# Fitting a nanobody to a helical patch on a DUF3572 protein

How does a binder cover a patch of oily side chains when charged ones sit among them? Nonpolar groups gain from being shielded from water, while a buried charge needs a polar partner to replace the water it loses. A mostly helical site on a DUF3572 domain-containing protein from Aurantimonadaceae poses this problem.

Target sequence: MAPEAAESLSIEGLSFLAQNEEEFLRFLALSGLTVGELRQAAQSKAFLAGVLDYILGNEKTLLAFAAHAGVSPDSVGAARSALAPVFGTSD

Starting nanobody: QVQLQESGGGLVQPGSSLRLSCAASGFTLDDYVMAWVRQAPGKGPEWVSSIIIVLGLTWYATSVKGRFSISRDNPSKTLYLQMNSLRPEDSAVYYCARIDIPDGEARITYRGQGTQVTVSS

All structures and outcomes here are computed predictions, with no experiment behind them. Residues are numbered sequentially along each chain, not by an antibody scheme. Each step is compared with the parent, the best design up to that point.

## Step 1: V33F

The binder's V33, in CDR1, rests against target L25. What happens when it becomes phenylalanine?

Prediction: Affinity is expected to fall sharply. The variant cannot be placed reliably on the target, so its contacts are unknown. The ring may be too large for the space that valine fills.

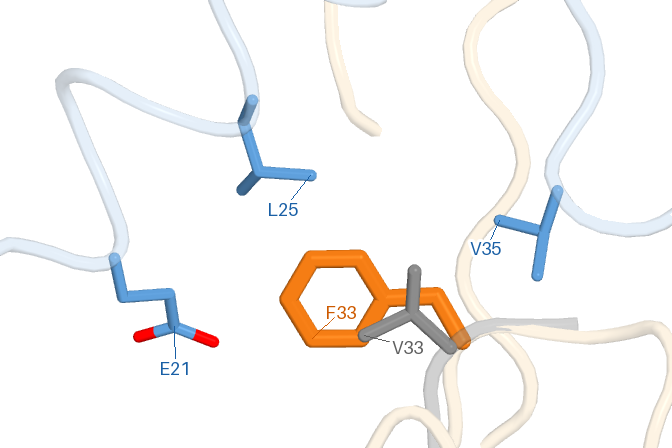
V33F near target E21, L25 and V35, with the old side chain in gray, the new one in orange and target residues in blue. In every panel, a dashed line is a polar contact in that particular model; the discussion ignores those that don't recur across predictions.

## Step 2: W59Y

In CDR2, W59 hydrogen-bonds to the backbone of target A18 and lies against A18, N20, E21 and F24. How does tyrosine compare?

Prediction: The calculation strongly disfavors it, and no dependable binding arrangement emerges. Tyrosine is also aromatic and can donate a hydrogen bond, but its smaller ring and differently placed donor probably cannot do both jobs here.

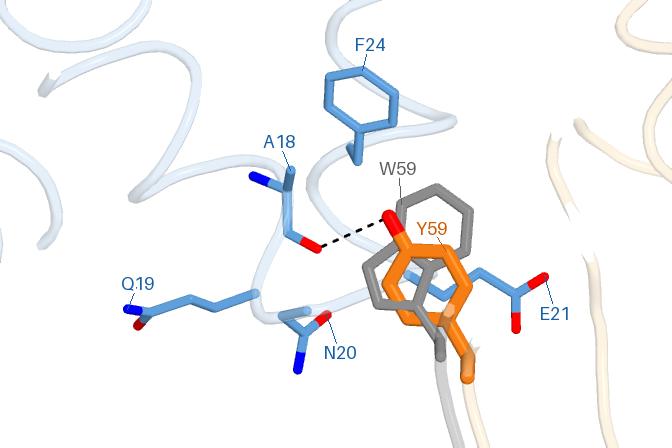
W59Y with target A18, Q19, N20, E21 and F24.

## Step 3: L55W

The binder's L55, in CDR2, touches target F24 and L38. What does tryptophan do here?

Prediction: Modelled affinity holds about level, and the parent is kept. W55 retains both contacts, reaches target L14, A42 and F47, and hydrogen-bonds to the L38 backbone. The contacts do not explain why this wider reach brings no gain.

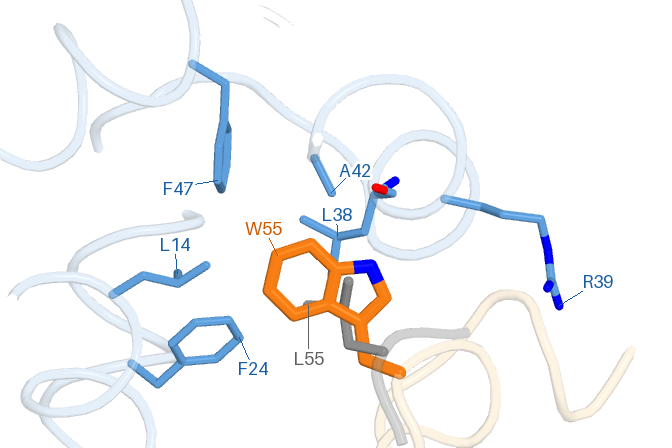
L55W among target L14, F24, L38, R39, A42 and F47.

## Step 4: W59K

What if W59, which spans target A18, N20, E21 and F24, becomes a positively charged lysine?

Prediction: This is expected to be a much weaker binder, with no well-defined complex. Lysine could in principle pair with E21, but a flexible chain is probably a poor substitute for tryptophan's broad, flat surface.

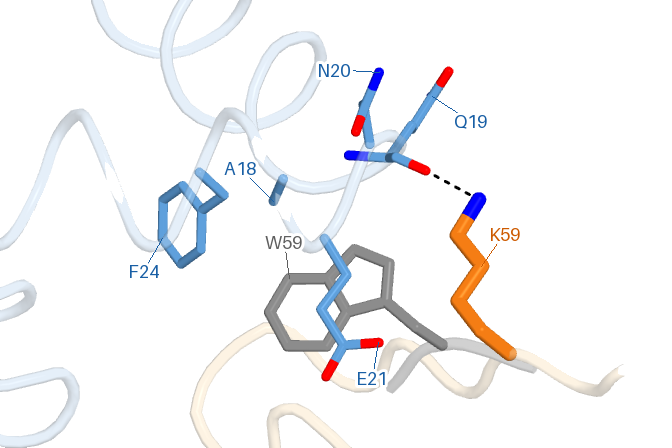
W59K beside target A18, Q19, N20, E21 and F24.

## Step 5: V54T

V54 in CDR2 sits against target L38 and R39. What follows when threonine swaps one of its methyl groups for a hydroxyl?

Prediction: Little change in affinity is expected, so valine stays. T54 only grazes target V35 and R39, which suggests that close packing by this side chain contributes little.

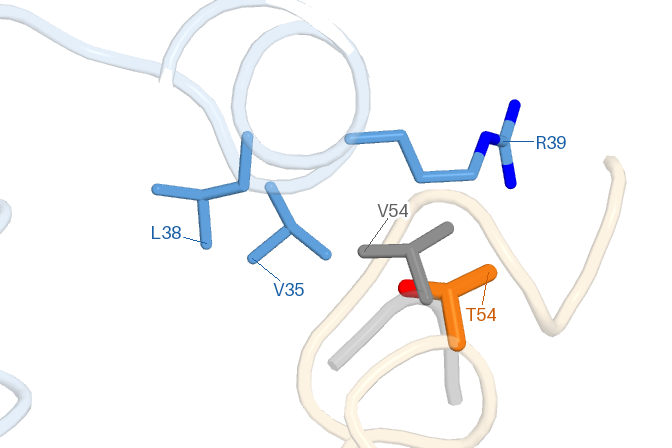
V54T with target V35, L38 and R39.

## Step 6: D31I, Y32V and I52Y

In CDR1, D31 contacts target G36 and Y32 brushes V35, while I52 in CDR2 meets target F24. How do isoleucine, valine and tyrosine fare in their respective places?

Prediction: Computed affinity drops steeply, and the binder's placement becomes uncertain. Tyrosine might crowd F24, or CDR1 might change shape, but the three effects cannot be separated.

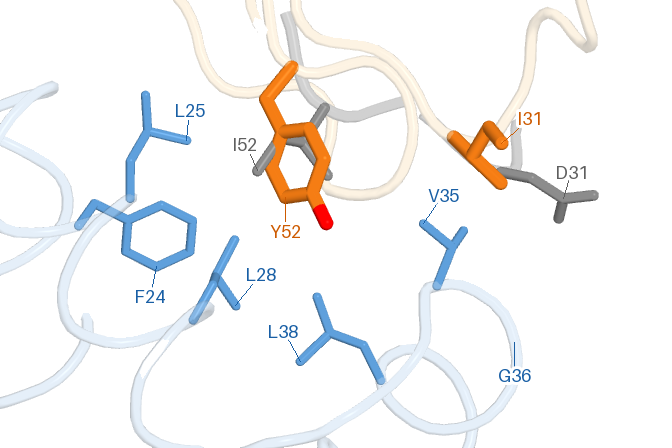
I52Y and D31I near target F24, L25, L28, V35, G36 and L38.

## Step 7: A106P

A106 in CDR3 touches target L25. Does proline, which restricts the backbone, make a difference?

Prediction: The mutation is expected neither to help nor to hurt, and it is not kept. P106 still touches L25, so the loop appears to accept the restriction without finding a new partner.

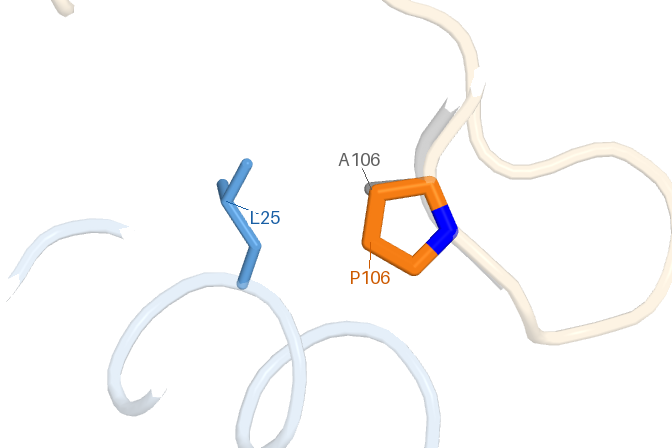
A106P beside target L25.

## Step 8: L57Y

L57 in CDR2 nestles against target A18 and F24. What is the effect of tyrosine?

Prediction: It is expected to reduce affinity greatly. There is no trustworthy structure to inspect, but a longer, rigid side chain with a polar tip may fit this nonpolar spot poorly.

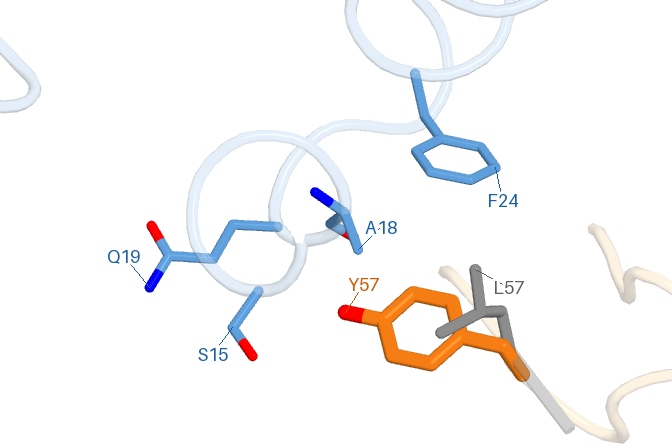
L57Y overlaid on the parent's pose, with target S15, A18, Q19 and F24.

## Step 9: S50L, I52Y and L57F

Within CDR2, S50 hydrogen-bonds to target E21, I52 contacts F24, and L57 contacts A18 and F24. What happens when all three grow larger?

Prediction: The combination is heavily disfavored by the calculation, which settles on no clear complex. Leucine cannot supply serine's side-chain hydrogen bond, and two new rings may compete for room around F24. Any of these could be responsible.

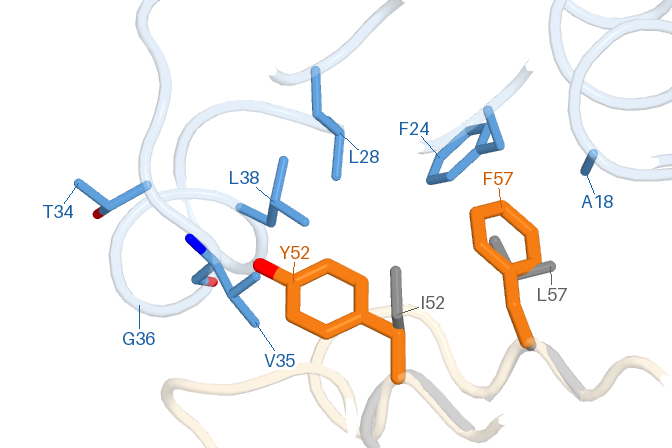
I52Y and L57F overlaid on the parent's pose, near target A18, F24, L28, V35 and L38.

## Step 10: W59H

Histidine, like tryptophan, carries a ring NH. How does it behave in place of W59, the binder's hydrogen-bond partner for the target's A18 backbone?

Prediction: A far weaker binder is expected, and its contacts cannot be assigned. The smaller ring probably cannot reach that backbone while also covering target N20, E21 and F24.

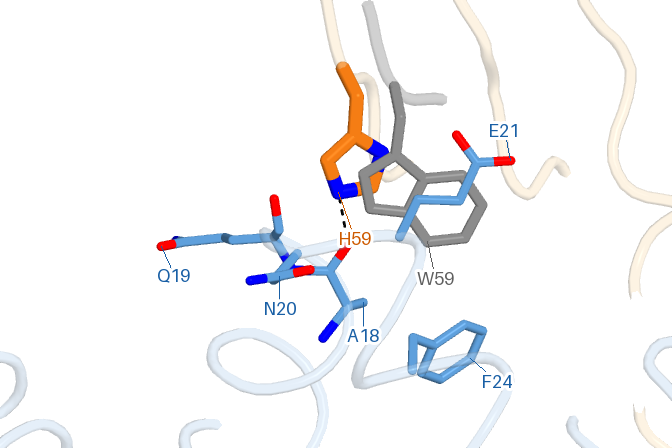
W59H with target A18, Q19, N20, E21 and F24.

## Step 11: D30F

D30 in CDR1 makes only glancing contact with target V35 and R39. What does phenylalanine bring?

Prediction: It is expected to hurt badly, leaving the binding mode unresolved. Such light contacts do not explain so large a loss. Aspartate may be attracted to R39 from a distance, or may support its own loop's shape.

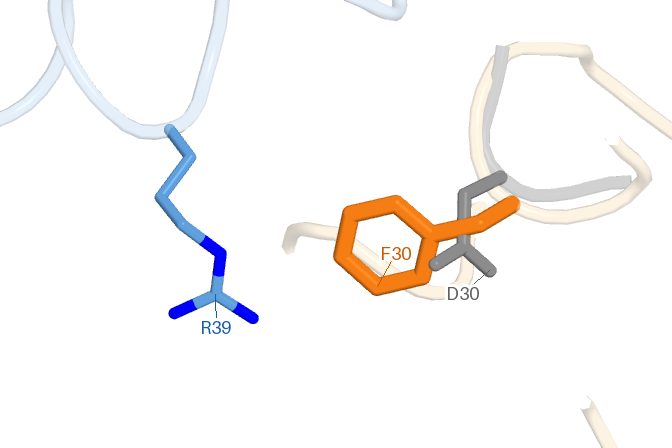
D30F near target R39.

## Step 12: D30Y, S50T and L57F

The binder's D30 skims target V35 and R39, S50 hydrogen-bonds to E21, and L57 lies against A18 and F24. How do tyrosine, threonine and phenylalanine perform together?

Prediction: Modelled affinity falls a long way, and no reliable interface appears. Threonine retains a hydroxyl, but aromatic residues at 30 and 57 echo earlier disfavored mutations, so S50T cannot be judged by itself.

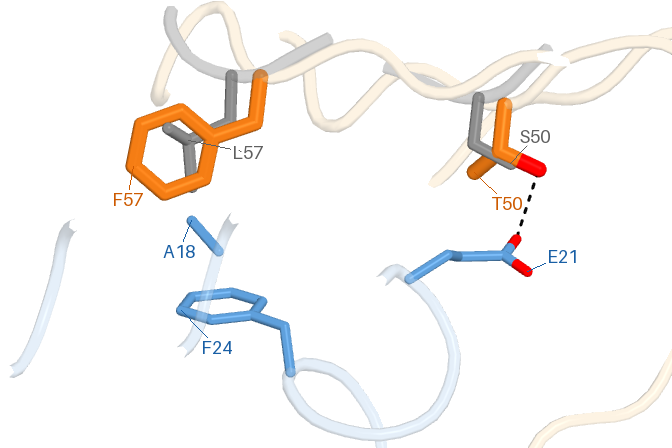
L57F and S50T with target A18, E21 and F24.

## Step 13: I101L

I101 in CDR3 rests on target L28 and A29. Does it matter if leucine moves the side chain's branch one carbon outward?

Prediction: The mutation is expected to enhance affinity, and this variant becomes the parent. L101 touches the same two residues. Elsewhere, the binder's V54 trades its packing against target R39 for a backbone hydrogen bond to it. Leucine's shape may let the binder settle a little differently.

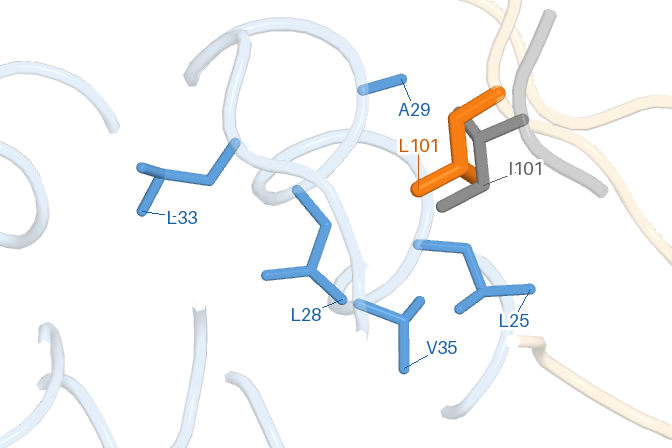
I101L among target L25, L28, A29, L33 and V35.

## Step 14: D31E, L55M and I99K

In this parent, D31 lightly touches target V35 and G36, L55 contacts F24 and L38, and I99 in CDR3 leans on L25. What comes of glutamate, methionine and lysine at these positions?

Prediction: Computed affinity rises, and all three mutations join I101L in the parent. E31 sits against G36, M55 contacts L38, and K99 forms a salt bridge with target E21. Giving that charge a partner is a plausible source of the gain, although no variant isolates it.

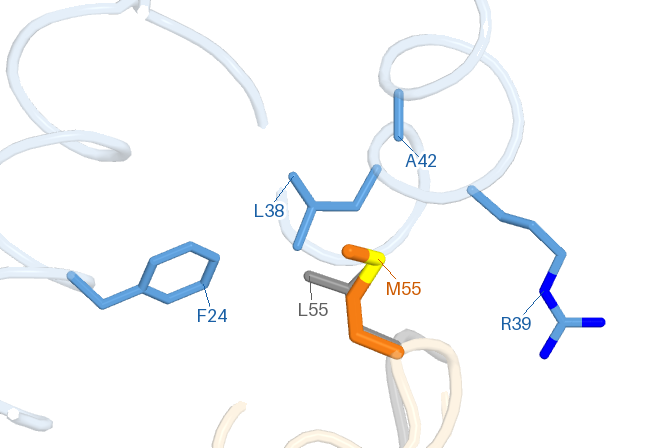
L55M with target F24, L38, R39 and A42.

## Step 15: W59H

The binder's W59 still hydrogen-bonds to the backbone of target A18 and covers N20, E21 and F24. How does histidine fare in the updated parent?

Prediction: It is again strongly disfavored by the calculation, with no convincing bound structure. The gains elsewhere apparently cannot make up for losing tryptophan.

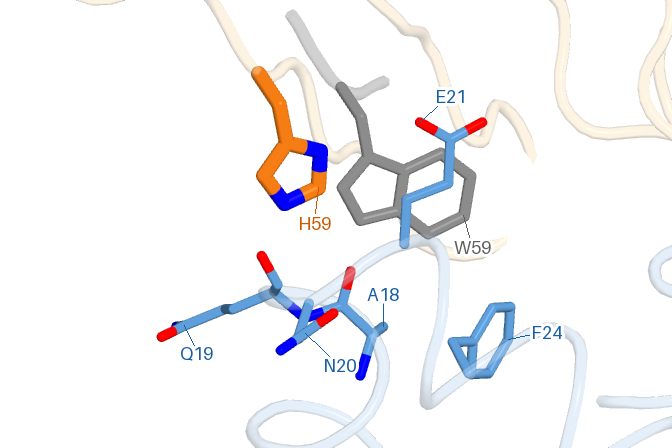
W59H beside target A18, Q19, N20, E21 and F24.

## Step 16: P102I

P102 in CDR3 has no consistent contact with the target. What changes with isoleucine?

Prediction: Expected affinity is essentially unchanged, and proline stays. I102 also finds no lasting partner, so its nonpolar surface probably goes unused.

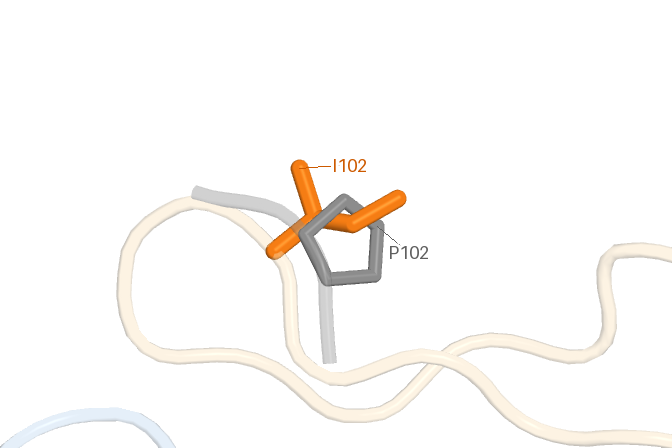
P102I, with no target residue close enough to be drawn.

## Step 17: A106F

The binder's A106 meets target L25 with just a methyl side chain. What happens when a phenyl ring is added?

Prediction: The variant is expected to be a stronger binder and becomes the parent. F106 spans target L25, L28 and A29, while the binder's L101 gives up L28. Since proline touches only L25 and is neutral, the benefit probably comes from covering more of this nonpolar helix face.

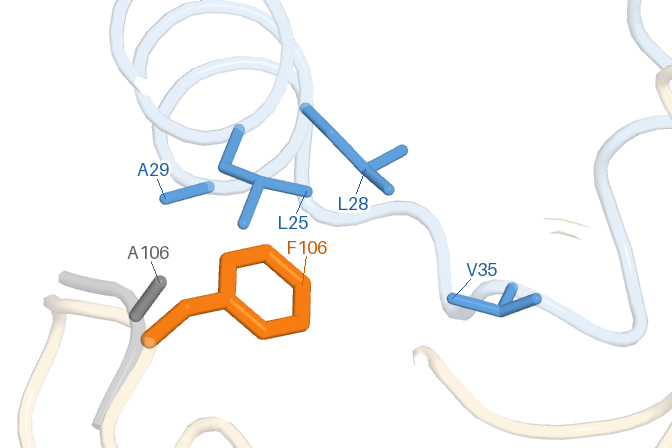
A106F with target L25, L28, A29 and V35.

## Which design comes out best?

The design from step 17 carries D31E, L55M, I99K, I101L and A106F. It is expected to be a much stronger binder than the starting nanobody, and its interface is modelled with confidence.

Final sequence: QVQLQESGGGLVQPGSSLRLSCAASGFTLDEYVMAWVRQAPGKGPEWVSSIIIVMGLTWYATSVKGRFSISRDNPSKTLYLQMNSLRPEDSAVYYCARKDLPDGEFRITYRGQGTQVTVSS

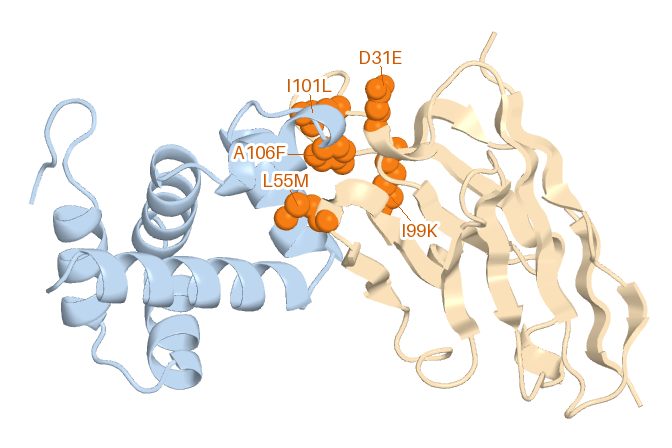
The whole final complex, with the target in pale blue, the binder in pale orange and side chains that differ from the start as orange spheres.

## What does this target want from a binder?

The predictions favor keeping the CDR2 core around target A18 and F24. Tryptophan at binder position 59 combines broad packing with a backbone hydrogen bond, and aliphatic I52 and L57 complete the cover over F24. For target E21, they favor a design with polar partners: a hydrogen bond from S50 and a salt bridge from K99, though K99 is tested only alongside E31 and M55.

Over target L25, L28 and A29, the favored binder residues are nonpolar and sized to their positions: a small valine at 33, leucine at 101 and phenylalanine at 106. V54T, L55W and P102I are tolerated without predicted benefit, even when they add contacts.

The calculations argue against tyrosine, lysine or histidine at 59, and against the aromatic residues tried at 30, 33 and 57. Mutations at 32, 50 and 52 appear only in disfavored combinations, so the case against them is less certain.